# Designing an antibody Fv against an isochorismatase family protein

Target, an isochorismatase family protein from Hyphomicrobiales (possibly one domain of it): MSLPTKLVVVMAFDLADNGELAPAFDAVQFDSEERALRSARDLSRKHHGVIAWSRDAEPNIGEYGPPTTIFQSGEIPDME

Starting Fv, numbered sequentially along each chain: VH: QVQLKESGPGILQPSQTLSLTCSFSGFSLSDLDMYLSWIRQPSGKGLEWLAHIYSSDTKYYNPSLKSRLKISKDTSNNQVFLKITSVDTADTATYYCVQYDGEYWGQGTSVTVSS VL: DIVLTQSPGSLAVSLGQRATISCRASESLFEHEVIKLHWYQQKPGQPPKLLIYRADDRASGIPDRFSGSGSRTDFTLTINPVEADDVATYYCQQDVDDQWTFGAGTKLEIK

The predicted pose of the binder on its target:
Amino acid sequence: MSLPTKLVVVMAFDLADNGELAPAFDAVQFDSEERALRSARDLSRKHHGVIAWSRDAEPNIGEYGPPTTIFQSGEIPDME
Amino acid sequence: QVQLKESGPGILQPSQTLSLTCSFSGFSLSDLDMYLSWIRQPSGKGLEWLAHIYSSDTKYYNPSLKSRLKISKDTSNNQVFLKITSVDTADTATYYCVQYDGEYWGQGTSVTVSS
Amino acid sequence: DIVLTQSPGSLAVSLGQRATISCRASESLFEHEVIKLHWYQQKPGQPPKLLIYRADDRASGIPDRFSGSGSRTDFTLTINPVEADDVATYYCQQDVDDQWTFGAGTKLEIK
Repeated sequence: MSLPTKLVVVMAFDLADNGELAPAFDAVQFDSEERALRSARDLSRKHHGVIAWSRDAEPNIGEYGPPTTIFQSGEIPDME
Repeated sequence: QVQLKESGPGILQPSQTLSLTCSFSGFSLSDLDMYLSWIRQPSGKGLEWLAHIYSSDTKYYNPSLKSRLKISKDTSNNQVFLKITSVDTADTATYYCVQYDGEYWGQGTSVTVSS
Repeated sequence: DIVLTQSPGSLAVSLGQRATISCRASESLFEHEVIKLHWYQQKPGQPPKLLIYRADDRASGIPDRFSGSGSRTDFTLTINPVEADDVATYYCQQDVDDQWTFGAGTKLEIK
């Protein structure tokens, strides 16, 4: 049995020419919430919207817990 | 309103342990992304990073000095501590505590290791 | 360790002219979509003061005659125009992988 891991992700968004939010880059994974929070704060100074979130994950069996937002700045698209 | 103040022994002898305290106000180490750093600067020379301590108690050390460094904190009293064991004259410097992004620095405390 | 090499070691510039200070890194400072290079000013008897963070963002209260540029390994601090108050030593600093290193510094003087 493998231990559960956390999937920790930071995303950034900018306004495209048409006024819609577009990803600034592919989502970035981190090995800890601490590192993700620090990166998200830095990115928030250069991007229109930034979100960091985590969820428990057992990727080997495809099971994922509920997402938890750990940082949010600016405008974020609807993630549902 | 962020304030940091270093304190230390001023003068000590070779082979002793240097103990430094950073007392701070205007923020707390209770938030996950908060941390404090120690930097030193010999007179007339450049800056050398020593260590970080995060609110999570995660610690990072300068690899060249790691065997001699111990950083710790007392969150309830808003203090961070640094110990440097087995000092010699090369450890003579001004020591600064710094909030993690380098935006806030203490005034520094001078330490002389006399032979 | 990431080594930061500053050039020149010292620089003398006339008032009103442009000063350019270089910092070169032994490895890329681009980590997780962020450039991890910062600039500090230090006047004698004072702690360092943050000027530029993340290569090109001015810290609060820093006048726009200070600017930073660069990518990955090659970075420049520009002071234009140079004023008498700018006499100081300037350091670059990186924080990739939560480990800090500093350049050796560049002393700016007025000639």

All structures and binding changes described here are computational predictions, not experimental observations.

Round 1. The swaps were heavy D33L and Y60V, and light D95L and D97R. Heavy D33 had contacted target L37 and paired with R41, and light D97 had paired with target R35. Heavy Y60 and light D95 only grazed the target. The modelled interface was essentially unchanged, so the starting design remained the running best. Heavy L33 lay against target L37 and R41, while the other new residues made no lasting contact. A new salt bridge from heavy E103 to target R41 may have offset the losses.

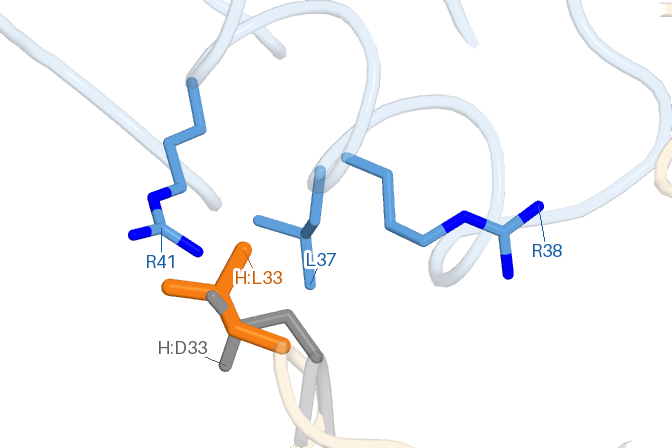
Heavy D33L near target L37, R38 and R41, with the old side chain gray, the new one orange and target residues blue. Dashes in these pictures mark polar contacts in a single prediction; the description keeps to bonds found in a majority of the models.

Round 2. Heavy L32H and S56I came with light E33D and D97Y. Heavy L32 had rested on target E33, E34 and L37, and heavy S56 had hydrogen-bonded to target E34. Light E33 had touched target F25, and light D97 had paired with target R35. The modelled interface deteriorated sharply. No reliable pose emerged, leaving the responsible swap unidentified.

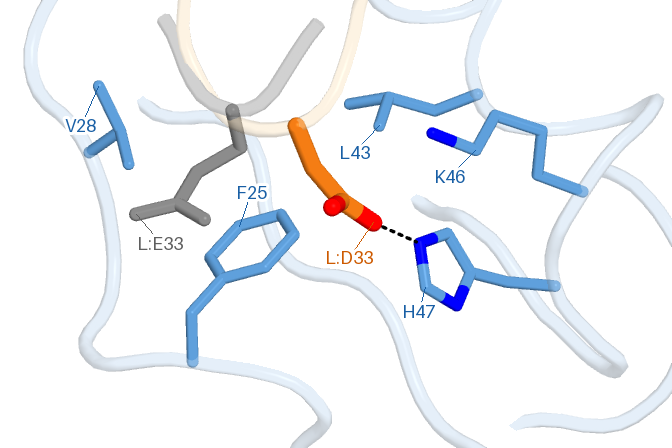
Light E33D near target F25, V28, L43, K46 and H47.

Round 3. Light D56Y and D57A replaced neighbouring CDR-L2 aspartates, each salt-bridged to target K46. A large deterioration of the modelled interface followed, and the Fv could not be placed with confidence. Neither tyrosine nor alanine offers a negative charge, so the lysine probably lost the partners it needed.

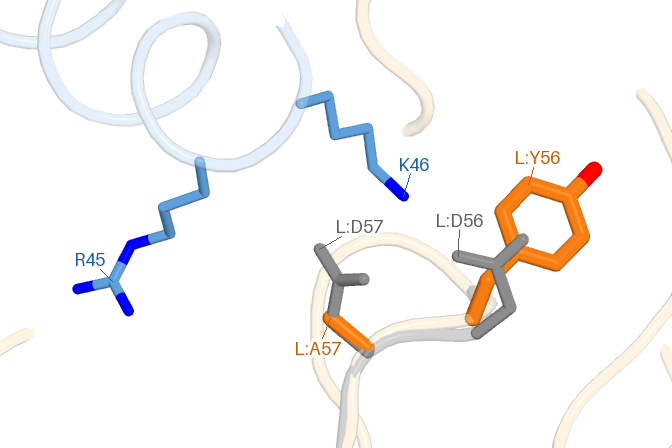
Light D56Y and D57A near target R45 and K46, with the variant laid onto the earlier design's pose.

Round 4. Light E33L and D56Q changed the residues that had touched target F25 and paired with target K46, respectively. The modelled interface deteriorated severely, with no dependable pose. Glutamine can hydrogen-bond but cannot form a salt bridge, which may have mattered, although E33L could also have been responsible.

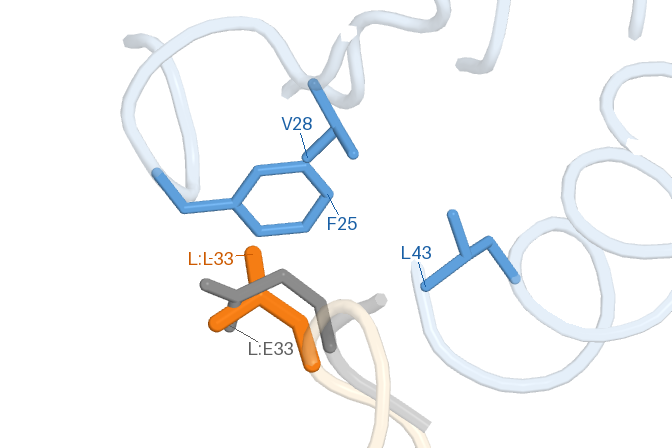
Light E33L near target F25, V28 and L43, with the variant superposed on the earlier design's pose.

Round 5. Heavy Y54H and T58N altered CDR-H2. Y54 had lain against target E34 and R38, hydrogen-bonding to the latter, and T58 had hydrogen-bonded to target E34. The modelled interface held level, and the swaps were not kept. Heavy H54 touched only target E34, while heavy N58 preserved the hydrogen bond. New bonds from heavy Y35 and Y60 to that glutamate perhaps compensated for the lost arginine contact.

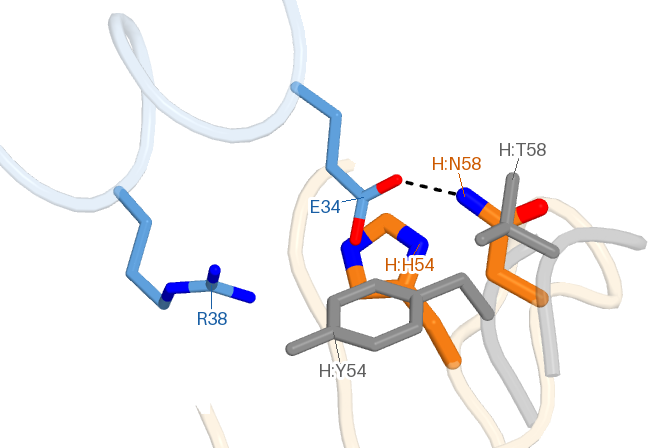
Heavy Y54H and T58N beside target E34 and R38.

Round 6. Light D95S and D98Y removed acids from CDR-L3, where D95 had brushed target R38 and D98 had paired with target R35. The modelled interface deteriorated greatly, and the pose was uncertain. Reduced negative charge opposite these arginines was a plausible cause.

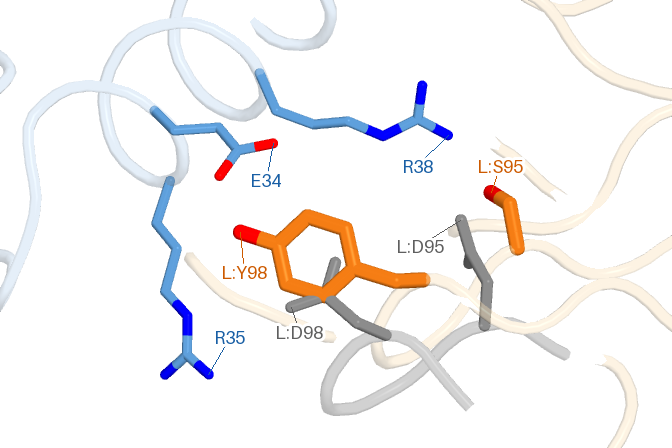
Light D95S and D98Y near target E34, R35 and R38.

Round 7. Heavy L32H, at the leucine touching target E33, E34 and L37, accompanied light D98W, at the aspartate paired with target R35. This time the modelled interface deteriorated. Heavy H32 reached only target L37, and light W98 lay against target R35 and R38. Heavy D101 gained a salt bridge to target R38 as heavy Y100 left it, apparently too little to repay the lost packing and charge pairing.

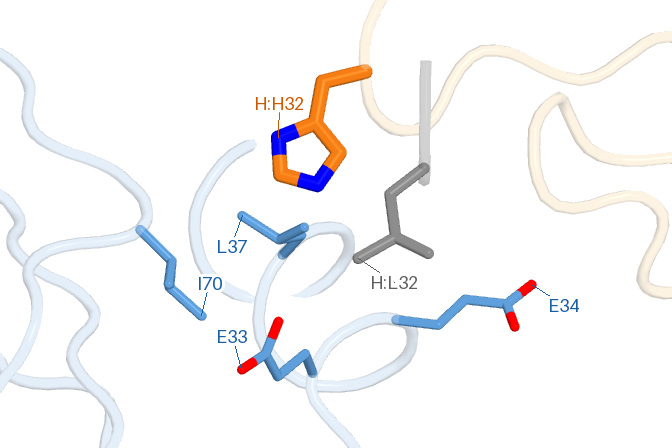
Heavy L32H near target E33, E34, L37 and I70.

Round 8. The swaps were light R54E and D98Y, whose old residues had formed salt bridges with target D42 and R35, respectively. The modelled interface deteriorated. Light E54 paired with target R45 but sat close to the like-charged target D42, while light Y98 lay on target R35 and R38. Repulsion and the missing D98 charge probably outweighed the gains, which included a bridge from light K36 to target D42.

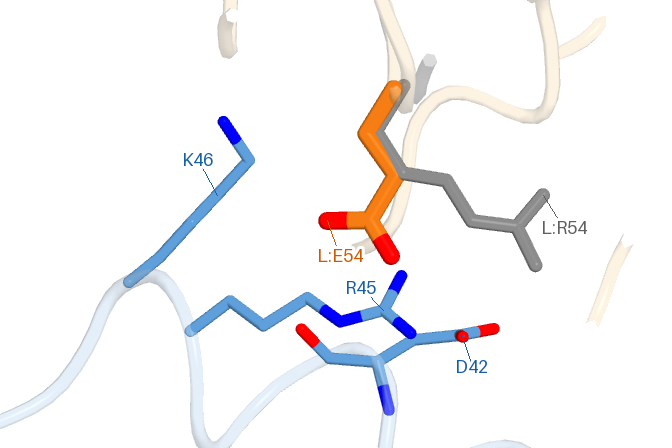
Light R54E beside target D42, R45 and K46.

Round 9. Heavy S56G and Y60W replaced a serine hydrogen-bonded to target E34 and a tyrosine skimming target R35. The result was a deterioration of the modelled interface. Heavy G56 still bonded to target E34 through its backbone, and heavy W60 remained peripheral. The contacts explained little, though glycine may have loosened the loop.

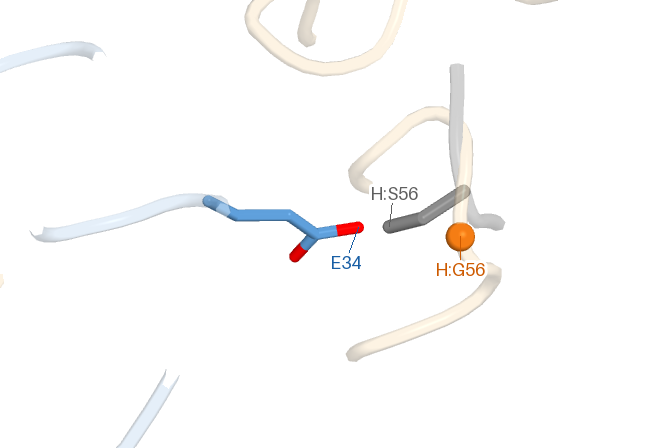
Heavy S56G beside target E34.

Round 10. Heavy L32V and Y60K were combined with light D57W and D98Y. Heavy L32 had covered target E33, E34 and L37, and heavy Y60 had grazed target R35. Light D57 and D98 had paired with target K46 and R35, respectively. The modelled interface deteriorated drastically, yielding no trustworthy pose. Removing acids and adding a lysine likely suited this arginine-rich surface poorly.

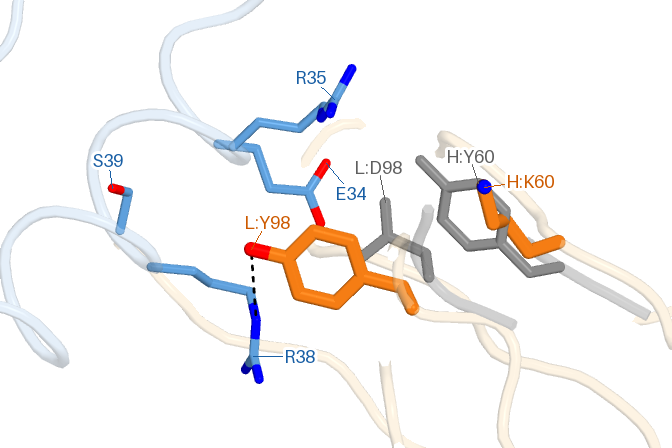
Light D98Y and heavy Y60K near target E34, R35, R38 and S39.

Round 11. The heavy chain received M34D, Y54W, T58N and Y100L. M34 had made no lasting contact, Y54 and Y100 had both touched target R38, and Y54 and T58 had engaged target E34. The modelled interface improved, and this variant became the running best. Heavy W54 lay against target E34, heavy N58 kept the hydrogen bond, and heavy D34 stayed out of contact. Heavy L100 scarcely reached target R38, which now paired with heavy D101. Trading aromatic contact for a charge partner may have helped, but no swap was isolated.

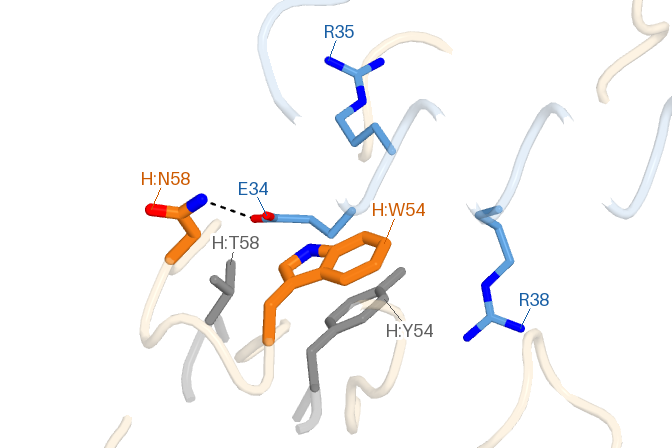
Heavy Y54W and T58N near target E34, R35 and R38.

Round 12. Heavy Y35T and W54Y changed rings that had rested on target R38 and E34, respectively. The modelled interface neither improved nor deteriorated appreciably, and the running best stood. Heavy T35 lost contact, but heavy Y54 hydrogen-bonded to target R38 and heavy D33 settled against it, suggesting that neighbours could cover for the missing ring.

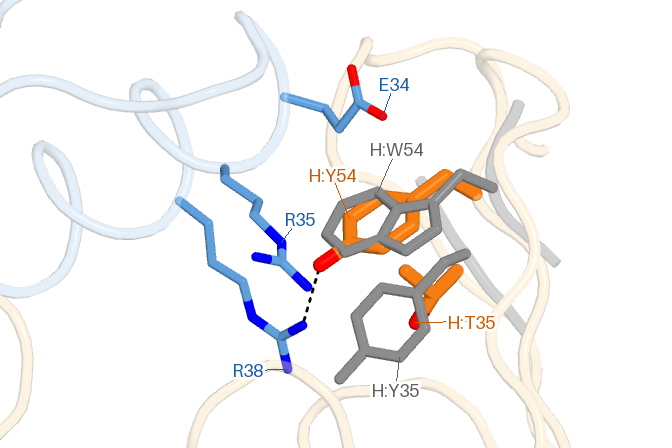
Heavy Y35T and W54Y near target E34, R35 and R38.

Round 13. Light E31D and D57E shortened one acid and lengthened another. In the running best, they had only brushed target R35 and R45, respectively. The modelled interface improved, and both swaps were carried forward. Light E57 lay along target R45 and formed a salt bridge with it, plausibly thanks to its extra methylene. Light D31 made no lasting contact, but neighbouring light H32 gained a hydrogen bond to the backbone of target Q29, so either swap could have contributed.

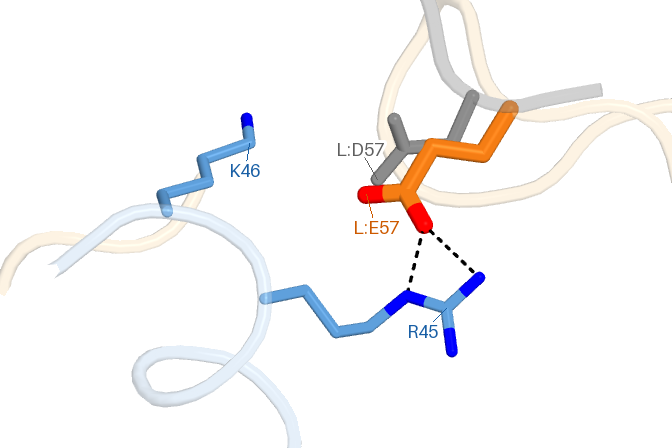
Light D57E beside target R45 and K46.

Round 14. Heavy Y35D replaced a ring lying on target R38, and light F30Y changed a residue with no persistent target contact. The modelled interface deteriorated steeply. Heavy D35 paired with target R38, and light Y30 stayed out of contact. Elsewhere, light E57 and D97 lost their salt bridges to target R45 and R35. Those losses may account for the decline, but the new residues' own contacts did not explain them.

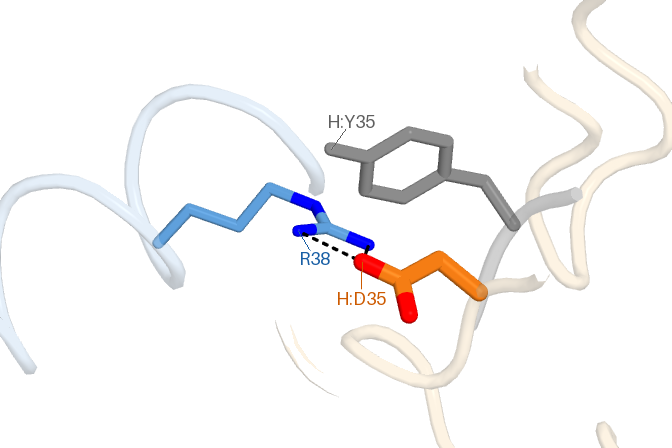
Heavy Y35D beside target R38.

Round 15. Heavy L32P and Y60N replaced the leucine on target E33, E34 and L37 and the tyrosine at the edge of target R35. Deterioration of the modelled interface was large. Heavy P32 retained only target L37, and heavy N60 made no lasting contact. Like histidine earlier, proline seemed unable to reproduce leucine's fit against the helix.

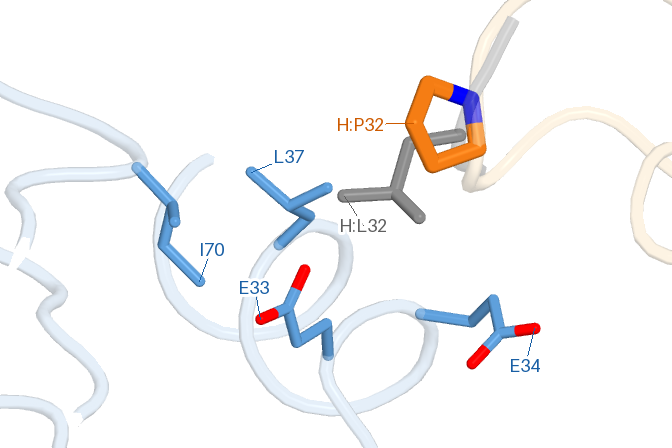
Heavy L32P near target E33, E34, L37 and I70.

Round 16. Heavy W54E and L100Q came with light R54E and D97Y. Heavy W54 had touched target E34 and R35, and heavy L100 had grazed target R38. Light R54 and D97 had paired with target D42 and R35, respectively. The modelled interface deteriorated badly. Heavy E54 bridged to target R35 and R38 but approached target E34, while light E54 sat near target D42. Heavy Q100 and light Y97 offered little contact, and heavy N58, heavy D101 and light E57 lost their polar links. Acids placed beside target acids probably cost more than they gained.

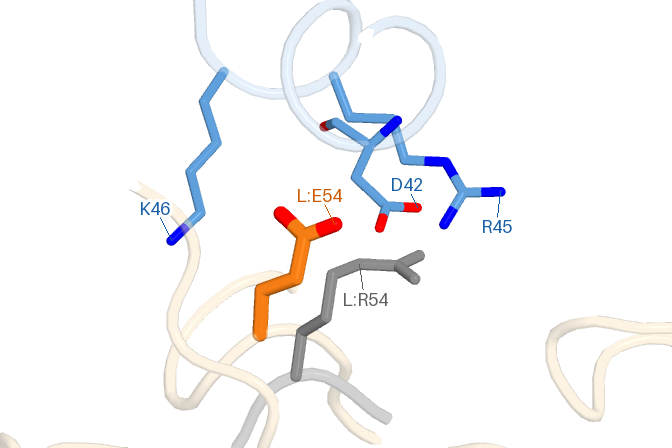
Light R54E near target D42, R45 and K46.

Round 17. Heavy Y35D, at the ring on target R38, was now paired with light Y53E, at a framework tyrosine that no longer held any target contact. The modelled interface improved, making this the running best. Heavy D35 again formed a salt bridge with target R38, and light E53 made no lasting contact, though its charge may have complemented the basic surface from a distance. The contrast with round 14 showed how much the outcome of heavy Y35D depended on its companion swap.

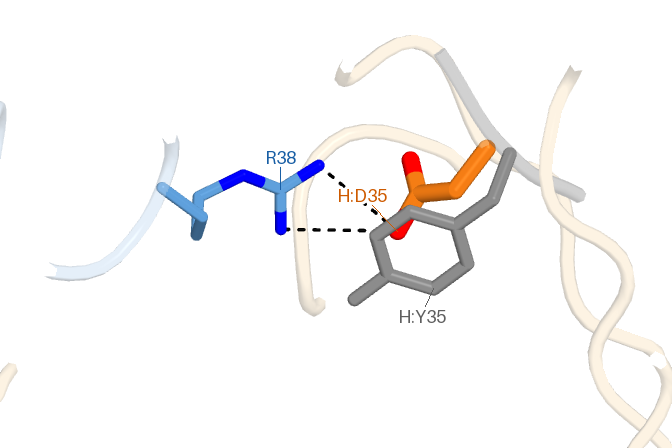
Heavy Y35D next to target R38.

Round 18. The swaps were heavy Y60R and light D56L. The tyrosine had skimmed target R35, and the aspartate had paired with target K46. The modelled interface deteriorated, and the running best stood. Heavy R60 bridged to target D31 but came near the like-charged target R35. Light L56 made no lasting contact, and light E57 also let go of target K46. Repulsion and the abandoned lysine probably outweighed the new bridge.

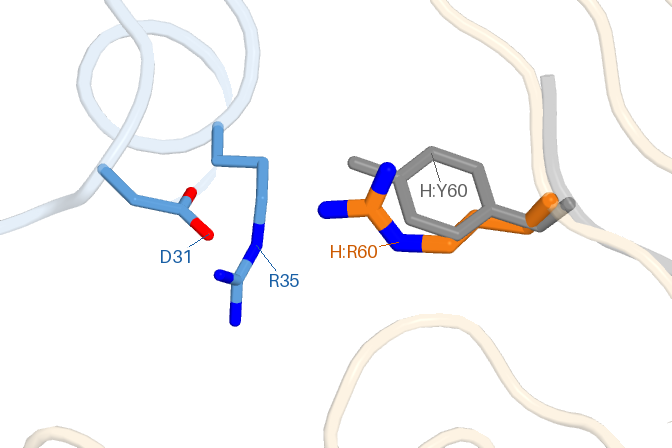
Heavy Y60R near target D31 and R35.

The overall best came from round 17, carrying heavy M34D, Y35D, Y54W, T58N and Y100L, and light E31D, Y53E and D57E. Its modelled interface was confidently placed and greatly improved over the start.

Final Fv: VH: QVQLKESGPGILQPSQTLSLTCSFSGFSLSDLDDDLSWIRQPSGKGLEWLAHIWSSDNKYYNPSLKSRLKISKDTSNNQVFLKITSVDTADTATYYCVQLDGEYWGQGTSVTVSS VL: DIVLTQSPGSLAVSLGQRATISCRASESLFDHEVIKLHWYQQKPGQPPKLLIERADERASGIPDRFSGSGSRTDFTLTINPVEADDVATYYCQQDVDDQWTFGAGTKLEIK

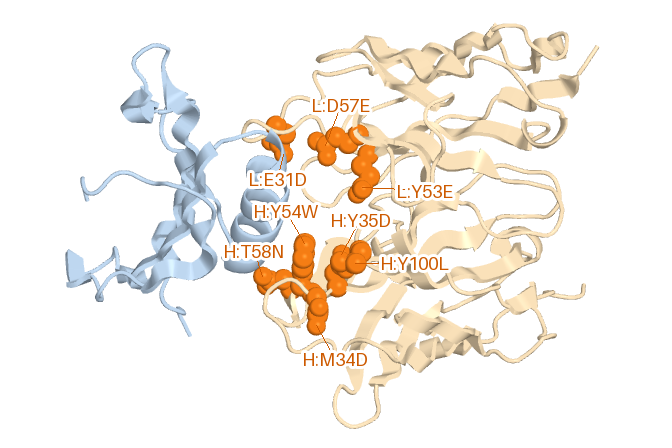
The final complex, with the target pale blue, the binder pale orange and side chains that differ from the start as orange spheres.

The predictions favored acids facing the basic residues of the target helix. Heavy D33, D35 and D101 surrounded target R38, with D33 also reaching R41. Light D97 and D98 paired with target R35, light D56 with target K46, and the longer light E57 with target R45 and K46. Every variant lacking light D56 or D98 deteriorated, though always with other swaps present, whereas heavy D33 and light D97 were once replaced without net loss.

The target's own acids called for different partners: arginine at light 54 for D42, and small hydrogen-bond donors at heavy 56 and 58 for E34. Packing was best served by leucine at heavy 32, against target E33, E34 and L37, and an aromatic ring at heavy 54. Light H32, E33 and V34 covered target V28 and F30, F25, and L43, respectively.

The predictions disfavored glutamate at position 54 of either chain, basic residues at heavy 60, and aromatic or uncharged replacements for the acids at light 56, 57 and 98. A new salt bridge tended to accompany improvement only when it brought no like charges together and left the existing pairs intact.